Scientist: The target is 6-carboxy-5,6,7,8-tetrahydropterin synthase from an Acidobacteriota bacterium, possibly one domain of it: MPPEFRVRVEARFEAAHFLREYRGISEPLHGHSYKVEAELAARGGGVDGDAIAVDFVSAKRKLELLAKRLDYGCINDVAPFTEINPSAENIAEWFARELQQAVDDENAVVTAVTVWEGPVNSVTYTP

The starting binder is a 124-residue nanobody: QVQLQESGGGLEQAGDSLRLSCAASGLTLRVIAAGWFRQAPGKEREFVAYIIVDNDKTYYTNSVKGRFTISRDNAKNTVYLQMNSLKPEDTAVYYCARKVLLDDDDPYDTTRYWGQGTQVTVSS

This is the structural model for those sequences.
Amino acid sequence: MPPEFRVRVEARFEAAHFLREYRGISEPLHGHSYKVEAELAARGGGVDGDAIAVDFVSAKRKLELLAKRLDYGCINDVAPFTEINPSAENIAEWFARELQQAVDDENAVVTAVTVWEGPVNSVTYTP
Amino acid sequence: QVQLQESGGGLEQAGDSLRLSCAASGLTLRVIAAGWFRQAPGKEREFVAYIIVDNDKTYYTNSVKGRFTISRDNAKNTVYLQMNSLKPEDTAVYYCARKVLLDDDDPYDTTRYWGQGTQVTVSS
């Protein structure tokens, strides 16, 4: 089997959110400093003819563009979070799906997304 | 060149009030949001408050909600943070920022300018 390389890129954003009916209580609107980190690998592993597994400059730019959709806003106003709670779990899954779509033509697979709310609390989603 | 200059920091006692100001100069790009951040020693910079220029909606981190108020004066190109009921936990360097649009045709083509910071110290 070819060696597997994991490429890691990150982006930061600040956004407000609230969870609807979380544990029986809807929380008041509040904001966090978020960090999102994505891990990607080449489909089938290994590297291409230029010794690159995943183009991390392209992947990072695409991750940053996704982060900018949430930045300086209220996440509850951005679909699908108009309908589902913008928990760290749901935000991580959203980043993973959207980034995968953005990199589908680059022979890359999103293997994990981690979202931090503040400096210490995080959730990792593995597709 | 864009310069953001914070002012109004200082040493206060718990329960006091303080107003920070952030004046911008040399900024010709369209400002779409403005905000305040803070960094305590040994901690990461955290969001405190921001205001959206188009509709004046405001957002706050949970620990300051109800105590701090962000506002702006467009004529003076200045953003304020009114800090009431100060606590020792509010001790930090406070930075202002502006989110600006780089391309009028792409609402997500943005960047941030940062100020130099102003120290706020709250003693018990």
């Amino acid at each position: 089997m070819p060696p597997e390389f994991r490429v890691r890129v990150e982006a930061r954003f600040e956004a407000a959110h609230f969870l609807r009916e979380y544990r029986g209580i809807s929380e008041p609107l509040h904001g966090h400093s978020y960090k999102v980190e994505a891990e990607l690998a080449a489909r089938g592993g290994g590297v291409d003819g230029d010794a690159i597994a995943v183009d991390f400059v392209s992947a990072k730019r695409k991750l940053e563009l996704l982060a900018k959709r949430l930045d300086y806003g209220c996440i509850n106003d951005v679909a699908p979070f108009t309908e589902i709670n913008p928990s760290a779990e749901n935000i991580a899954e959203w980043f993973a799906r959207e980034l995968q779509q953005a990199v589908d033509d680059e022979n890359a697979v999103v293997t994990a997304v981690t979202v931090w709310e503040g400096p210490v609390n995080s959730v990792t989603y593995t597709p | 060149q864009v310069q953001l200059q914070e002012s109004g920091g200082g040493l206060e006692q718990a329960g006091d009030s303080l107003r920070l100001s952030c004046a911008a100069s040399g900024l010709t790009l369209r400002v779409i949001a403005a905000g305040w951040f803070r960094q305590a020693p040994g901690k990461e910079r955290e969001f405190v408050a921001y205001i959206i220029v188009d509709n004046d909606k405001t957002y706050y981190t949970n620990s300051v909600k109800g105590r701090f108020t962000i506002s702006r004066d467009n004529a003076k190109n200045t953003v304020y943070l009114q800090m009431n009921s100060l606590k020792p936990e509010d001790t930090a360097v406070y930075y202002c920022a502006r989110k600006v649009l780089l391309d009028d045709d792409d609402p997500y083509d943005t960047t941030r300018y940062w100020g130099q910071g102003t120290q706020v110290t709250v003693s018990s």

Where do they meet?

Colleague: Binder A33, F37, Y50, K99 and R112 gather around target loop residue Y72. The site extends over target strand residues E14 to A16 and a helix bearing K68. Numbering is sequential along each chain, not by an antibody scheme. All structures and binding outcomes here are computed, not measured. Each design is made from the parent, the best design so far.

Scientist: Could R112Q in CDR3 cost the binder some of its grip?

Colleague: No, the predicted grip tightens, and this becomes the parent. Arginine forms salt bridges with target E14 and D71. Glutamine gives those up, but keeps the packing against target Y72 and adds a hydrogen bond to it. A shorter, neutral side chain seems to fit better here.

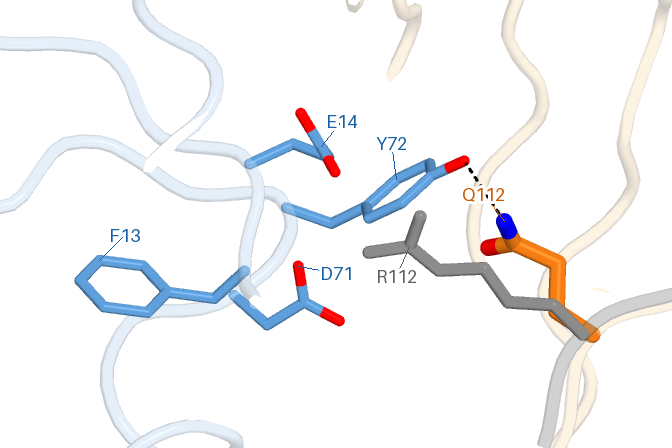
R112Q near target E14, D71 and Y72, with the old side chain gray, the new one orange and target residues blue. These views use one predicted model apiece and draw its polar contacts as dashes; the description keeps to bonds found in a majority of the models.

Scientist: Is G35S in CDR1 better, worse or the same as the parent?

Colleague: Worse, by prediction. Glycine only grazes target Y72, while serine packs against it and forms a hydrogen bond. Those gains don't explain the loss, though space may be tight.

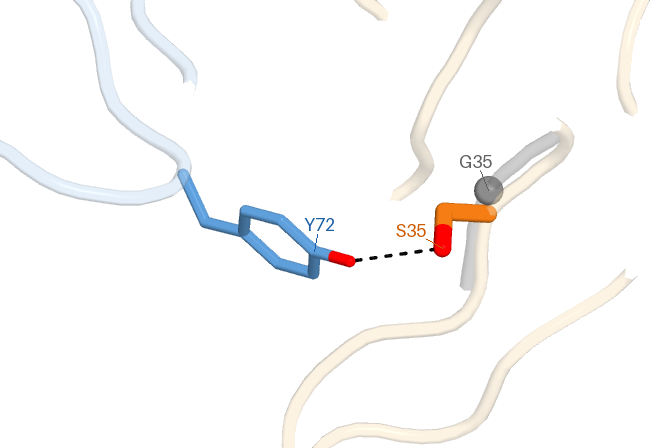
G35S beside target Y72.

Scientist: How does T110L in CDR3 alter the interaction?

Colleague: The modelled interaction is greatly diminished. Threonine's backbone hydrogen-bonds to target K68, and with leucine the binder cannot be placed reliably. Leucine has the same backbone groups, so its side chain may be disturbing the loop's shape.

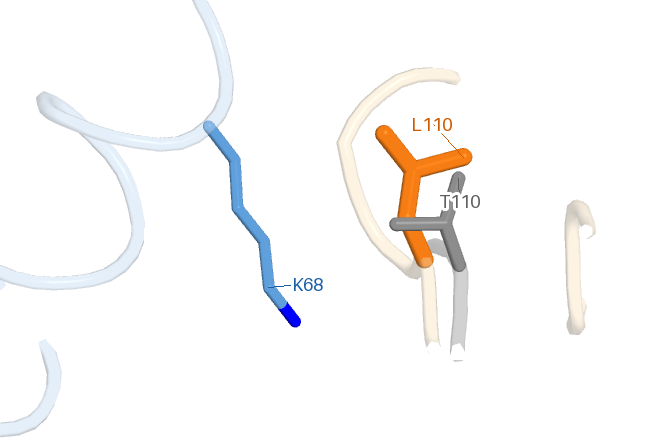
T110L beside target K68.

Scientist: Could I52Q in CDR2 loosen the grip?

Colleague: No, it is predicted to tighten, and Q52 is carried forward. Isoleucine hardly reaches target Y72, whereas glutamine's amide hydrogen-bonds to that residue's backbone. The binder also shifts. Its F47 trades target E14 and H32 for A16 and H30, its Y50 gains a hydrogen bond to the target A15 backbone, and its E44 loses a salt bridge with target R12.

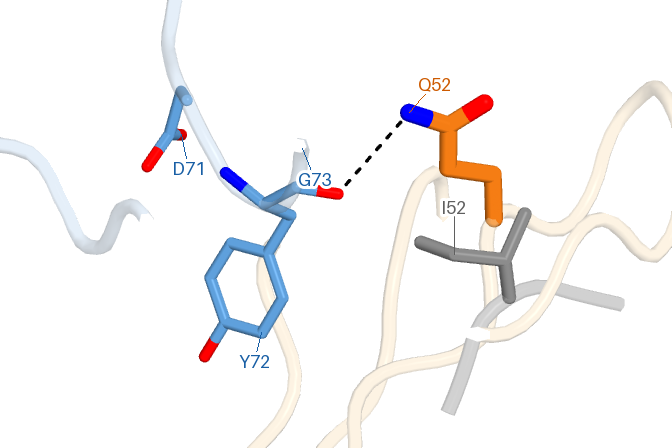
I52Q near target D71, Y72 and G73.

Scientist: How does Y59H with D106N compare with the parent?

Colleague: It is predicted to be far worse. In the parent, CDR2's Y59 rests on target G73 and C74, and CDR3's D106 forms a salt bridge with target R61. With a smaller ring and that charge removed, no convincing complex emerges. Either substitution could be responsible.

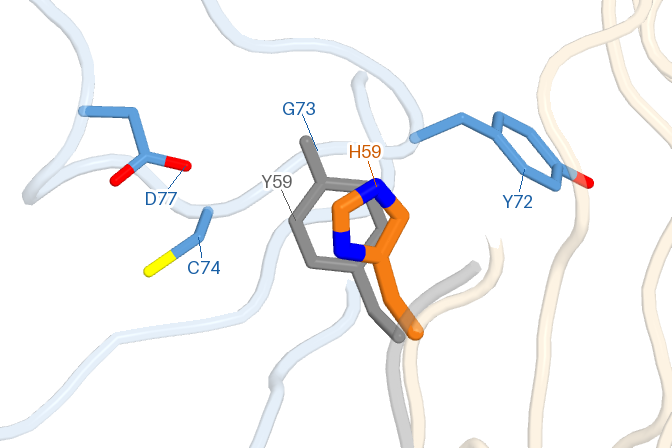
Y59H laid onto the parent's pose, near target G73 and C74.

Scientist: What does Y50D in CDR2 do to the interaction?

Colleague: It sharply weakens the computed interaction. Tyrosine lies against target E14, A15 and Y72 and hydrogen-bonds to the A15 backbone. Aspartate leaves the binder's position uncertain, probably because it cannot fill that space and brings negative charge near target E14.

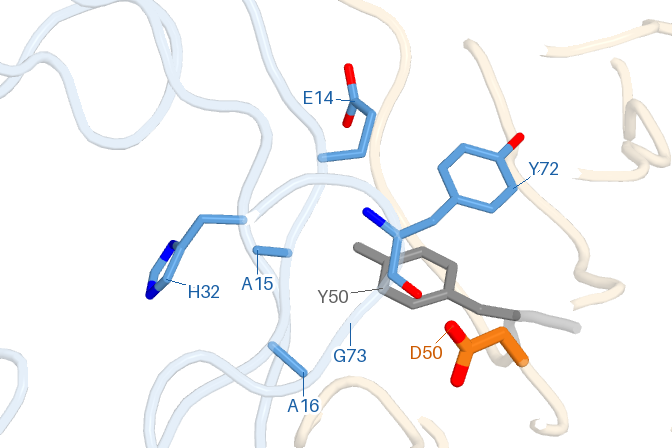
Y50D near target E14, A15 and Y72.

Scientist: Could Q52V cost some grip?

Colleague: Yes, the predicted grip loosens. Valine's side chain cannot hydrogen-bond to the target Y72 backbone, and binder E44 and F47 regain their earlier contacts. Valine thus resembles isoleucine, suggesting that a branched hydrophobic residue does not support the newer pose.

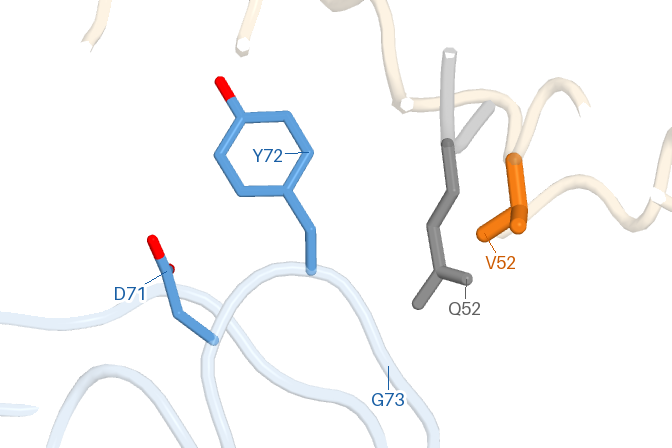
Q52V near target D71, Y72 and G73.

Scientist: Is G35R better, worse or the same?

Colleague: Far worse in the prediction. Glycine's light touch on target Y72 gives way to a complex with no dependable arrangement. Since serine also loses, this position appears to have little room for a side chain.

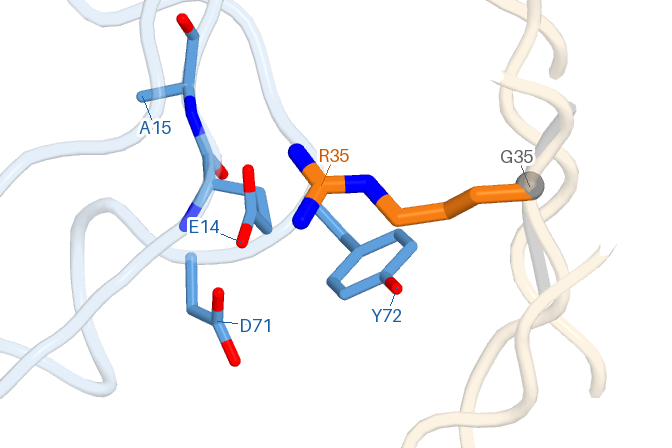
G35R laid onto the parent's pose, near target E14 and Y72.

Scientist: How do A34V and Q112R together alter the interaction?

Colleague: The predicted interaction is much diminished. CDR1 position 34 only brushes target Y72 either way. Arginine replaces Q112's hydrogen bonds, now to target E14 and Y72, with the old salt bridges, and the pose shifts, taking binder F47 off target A16 and H30. The earlier R112Q result casts suspicion on arginine, but valine may contribute.

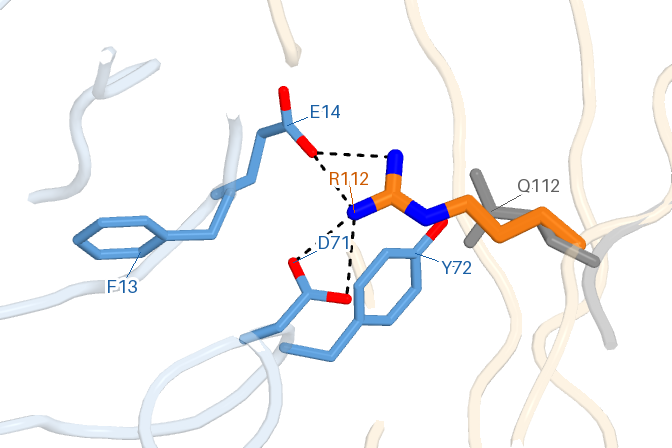
Q112R near target E14, D71 and Y72, with the old binder laid onto the new pose.

Scientist: Could A34K with K57R weaken the hold?

Colleague: Yes, the modelled hold is far weaker. Position 34 still scarcely meets target Y72, and CDR2 position 57 keeps its salt bridge with target D77. Yet the binder slips toward its starting pose, and its Y50 loses the bond to target A15. The local contacts don't reveal which substitution causes this.

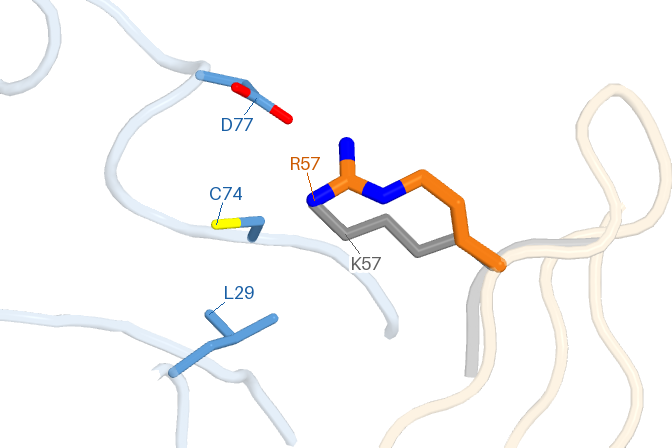
K57R near target L29, C74 and D77, with the old binder laid onto the new pose.

Scientist: Where does A97Y in CDR3 stand against the parent?

Colleague: It is computed to be far worse. Alanine sits just at the edge of target Y72, and tyrosine yields no trustworthy placement. The large ring plausibly crowds the space that target Y72 occupies.

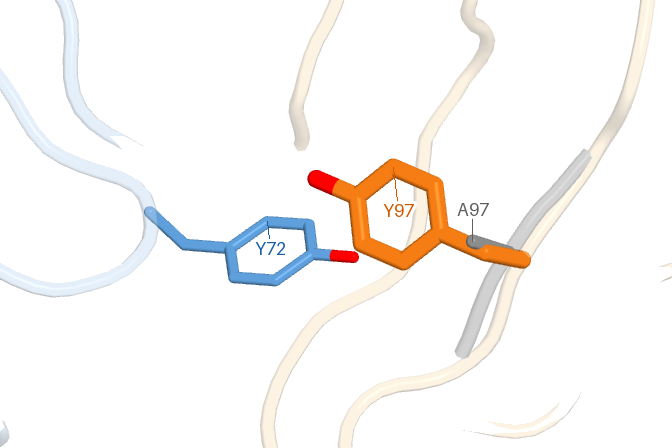
A97Y laid onto the parent's pose, beside target Y72.

Scientist: How does Q52R change the interaction?

Colleague: It leaves the predicted interaction about the same, so Q52 stays. The bond to the target Y72 backbone goes, as does binder K57's salt bridge. Binder Y50 now hydrogen-bonds to the backbones of target A16 and G73 instead of A15, which may compensate. A long polar residue seems acceptable here even without glutamine's bond.

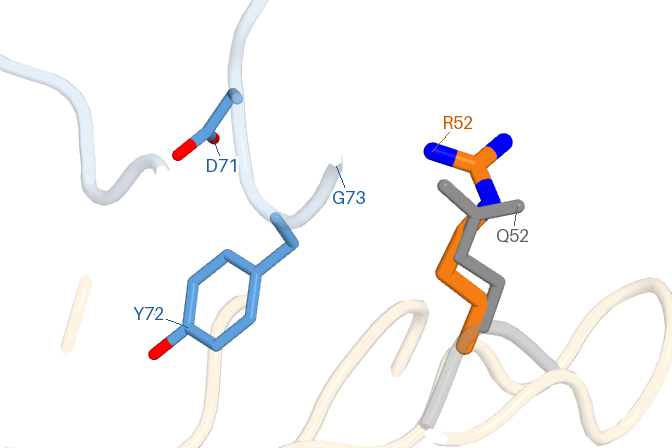
Q52R near target D71, Y72 and G73.

Scientist: Could Y59S with Y108D cost the binder some grip?

Colleague: Yes, a great deal of its predicted grip. Binder Y59 covers target G73 and C74, while CDR3's Y108 leans on L65 in the target helix. With small polar residues in their place, no reliable pose is found. Lost aromatic packing is a likely cause, though the two effects cannot be separated.

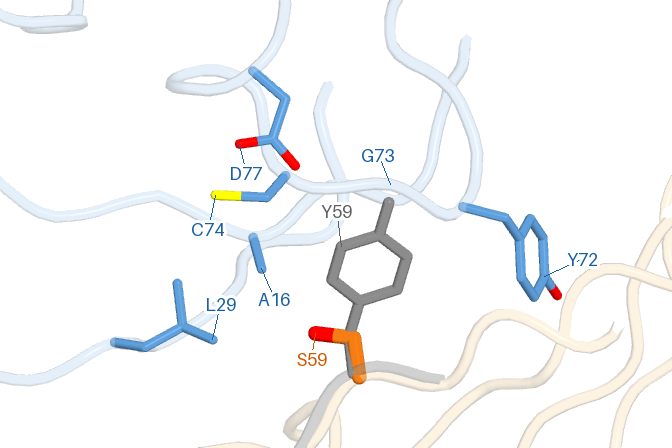
Y59S laid onto the parent's pose, near target G73 and C74.

Scientist: Is I32L with D106Q better, worse or the same?

Colleague: Better, by prediction, and both enter the parent. In CDR1, I32 has no lasting contact, while leucine just reaches target K68. Q106 gives up the salt bridge with target R61, but binder Y108 now packs against R61, and binder P107 against target L65. CDR3 may sit better on the helix, although neither substitution can take sole credit.

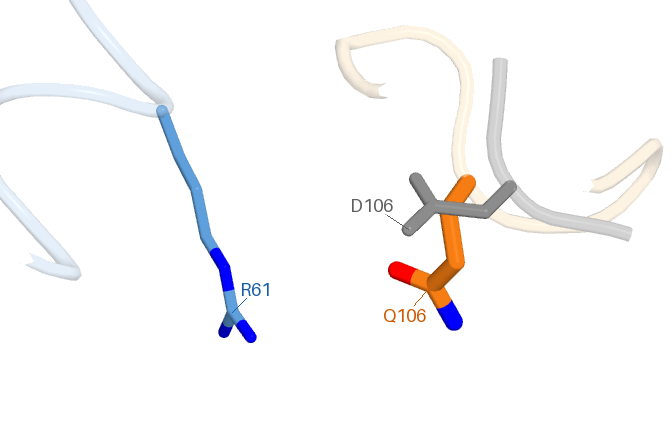
D106Q beside target R61.

Scientist: What effect does D56G in CDR2 have?

Colleague: The computed interaction is essentially unaltered, and the parent stays. Neither residue keeps contact with the target, which may be why removing the charge matters little.

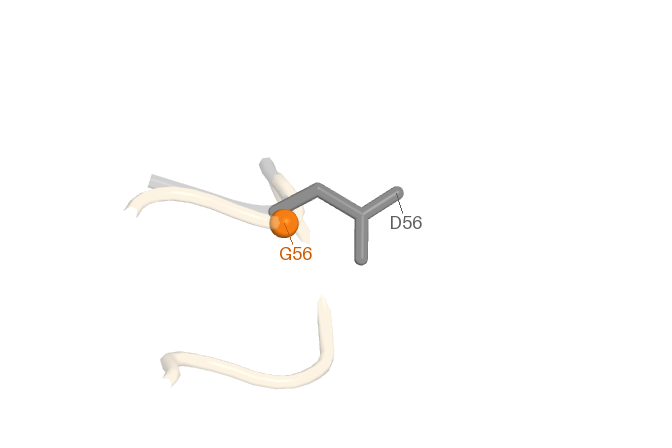
D56G, with no target residue close enough to draw.

Scientist: Could Q112R on its own loosen the grip?

Colleague: Yes, the predicted grip loosens severely. Glutamine hydrogen-bonds to target E14 and Y72, whereas arginine leaves no credible pose. This isolates position 112: despite the nearby target acids, the neutral amide is favored.

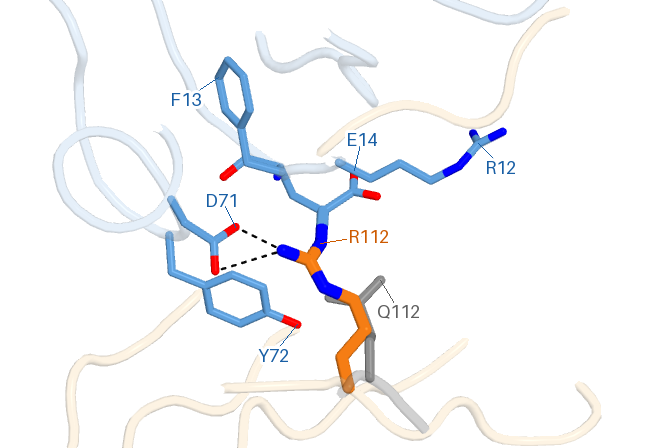
Q112R near target E14, D71 and Y72.

Scientist: How does T111K in CDR3 compare with the parent?

Colleague: About the same in the prediction, so it is not kept. Neither threonine nor lysine engages the target steadily. Neighboring binder Q112 gains packing against target E14, without evident benefit.

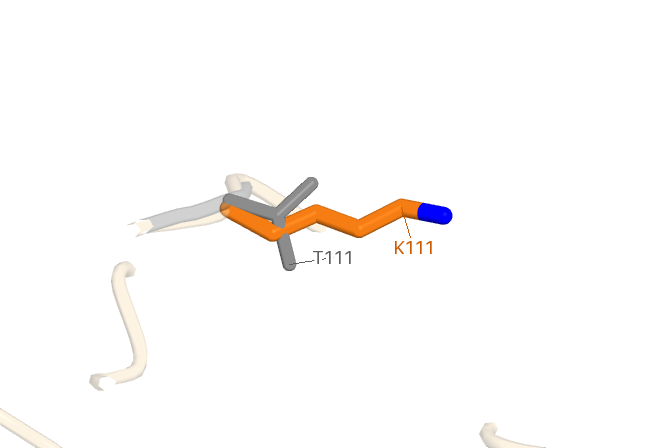
T111K, with no target residue close enough to draw.

Scientist: Which design is best overall?

Colleague: The one carrying I32L, I52Q, D106Q and R112Q. Its interface is confidently modelled, and it is predicted to bind far better than the start: QVQLQESGGGLEQAGDSLRLSCAASGLTLRVLAAGWFRQAPGKEREFVAYIQVDNDKTYYTNSVKGRFTISRDNAKNTVYLQMNSLKPEDTAVYYCARKVLLDDDQPYDTTQYWGQGTQVTVSS

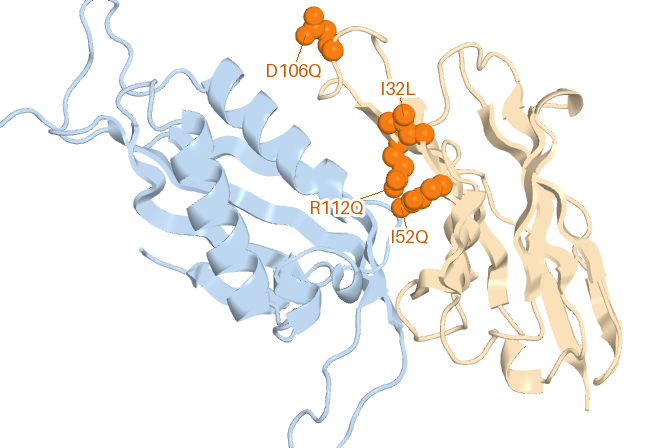
The final complex, with the target pale blue, the binder pale orange and the side chains that differ from the start as orange spheres.

Scientist: What does this target want from a binder?

Colleague: The predictions favor a close fit around target Y72, with binder A33, F37, Y50 and K99 packing against it and glutamines at 52 and 112 supplying hydrogen bonds. Arginine is tolerated at 52 but disfavored at 112, and binder G35 and A97 are best left small.

Farther out, the favored design uses aromatic rings: binder F47 on target A16 and H30, Y59 on the target loop at G73 and C74, and Y108, alongside P107, on the target helix. Binder K57 and K99 pair with target D77 and D71, respectively.

The predictions argue against aspartate at binder position 50, valine or isoleucine at 52, and leucine at 110. They also discourage keeping a salt bridge for its own sake, since every improved design gives up such a pairing.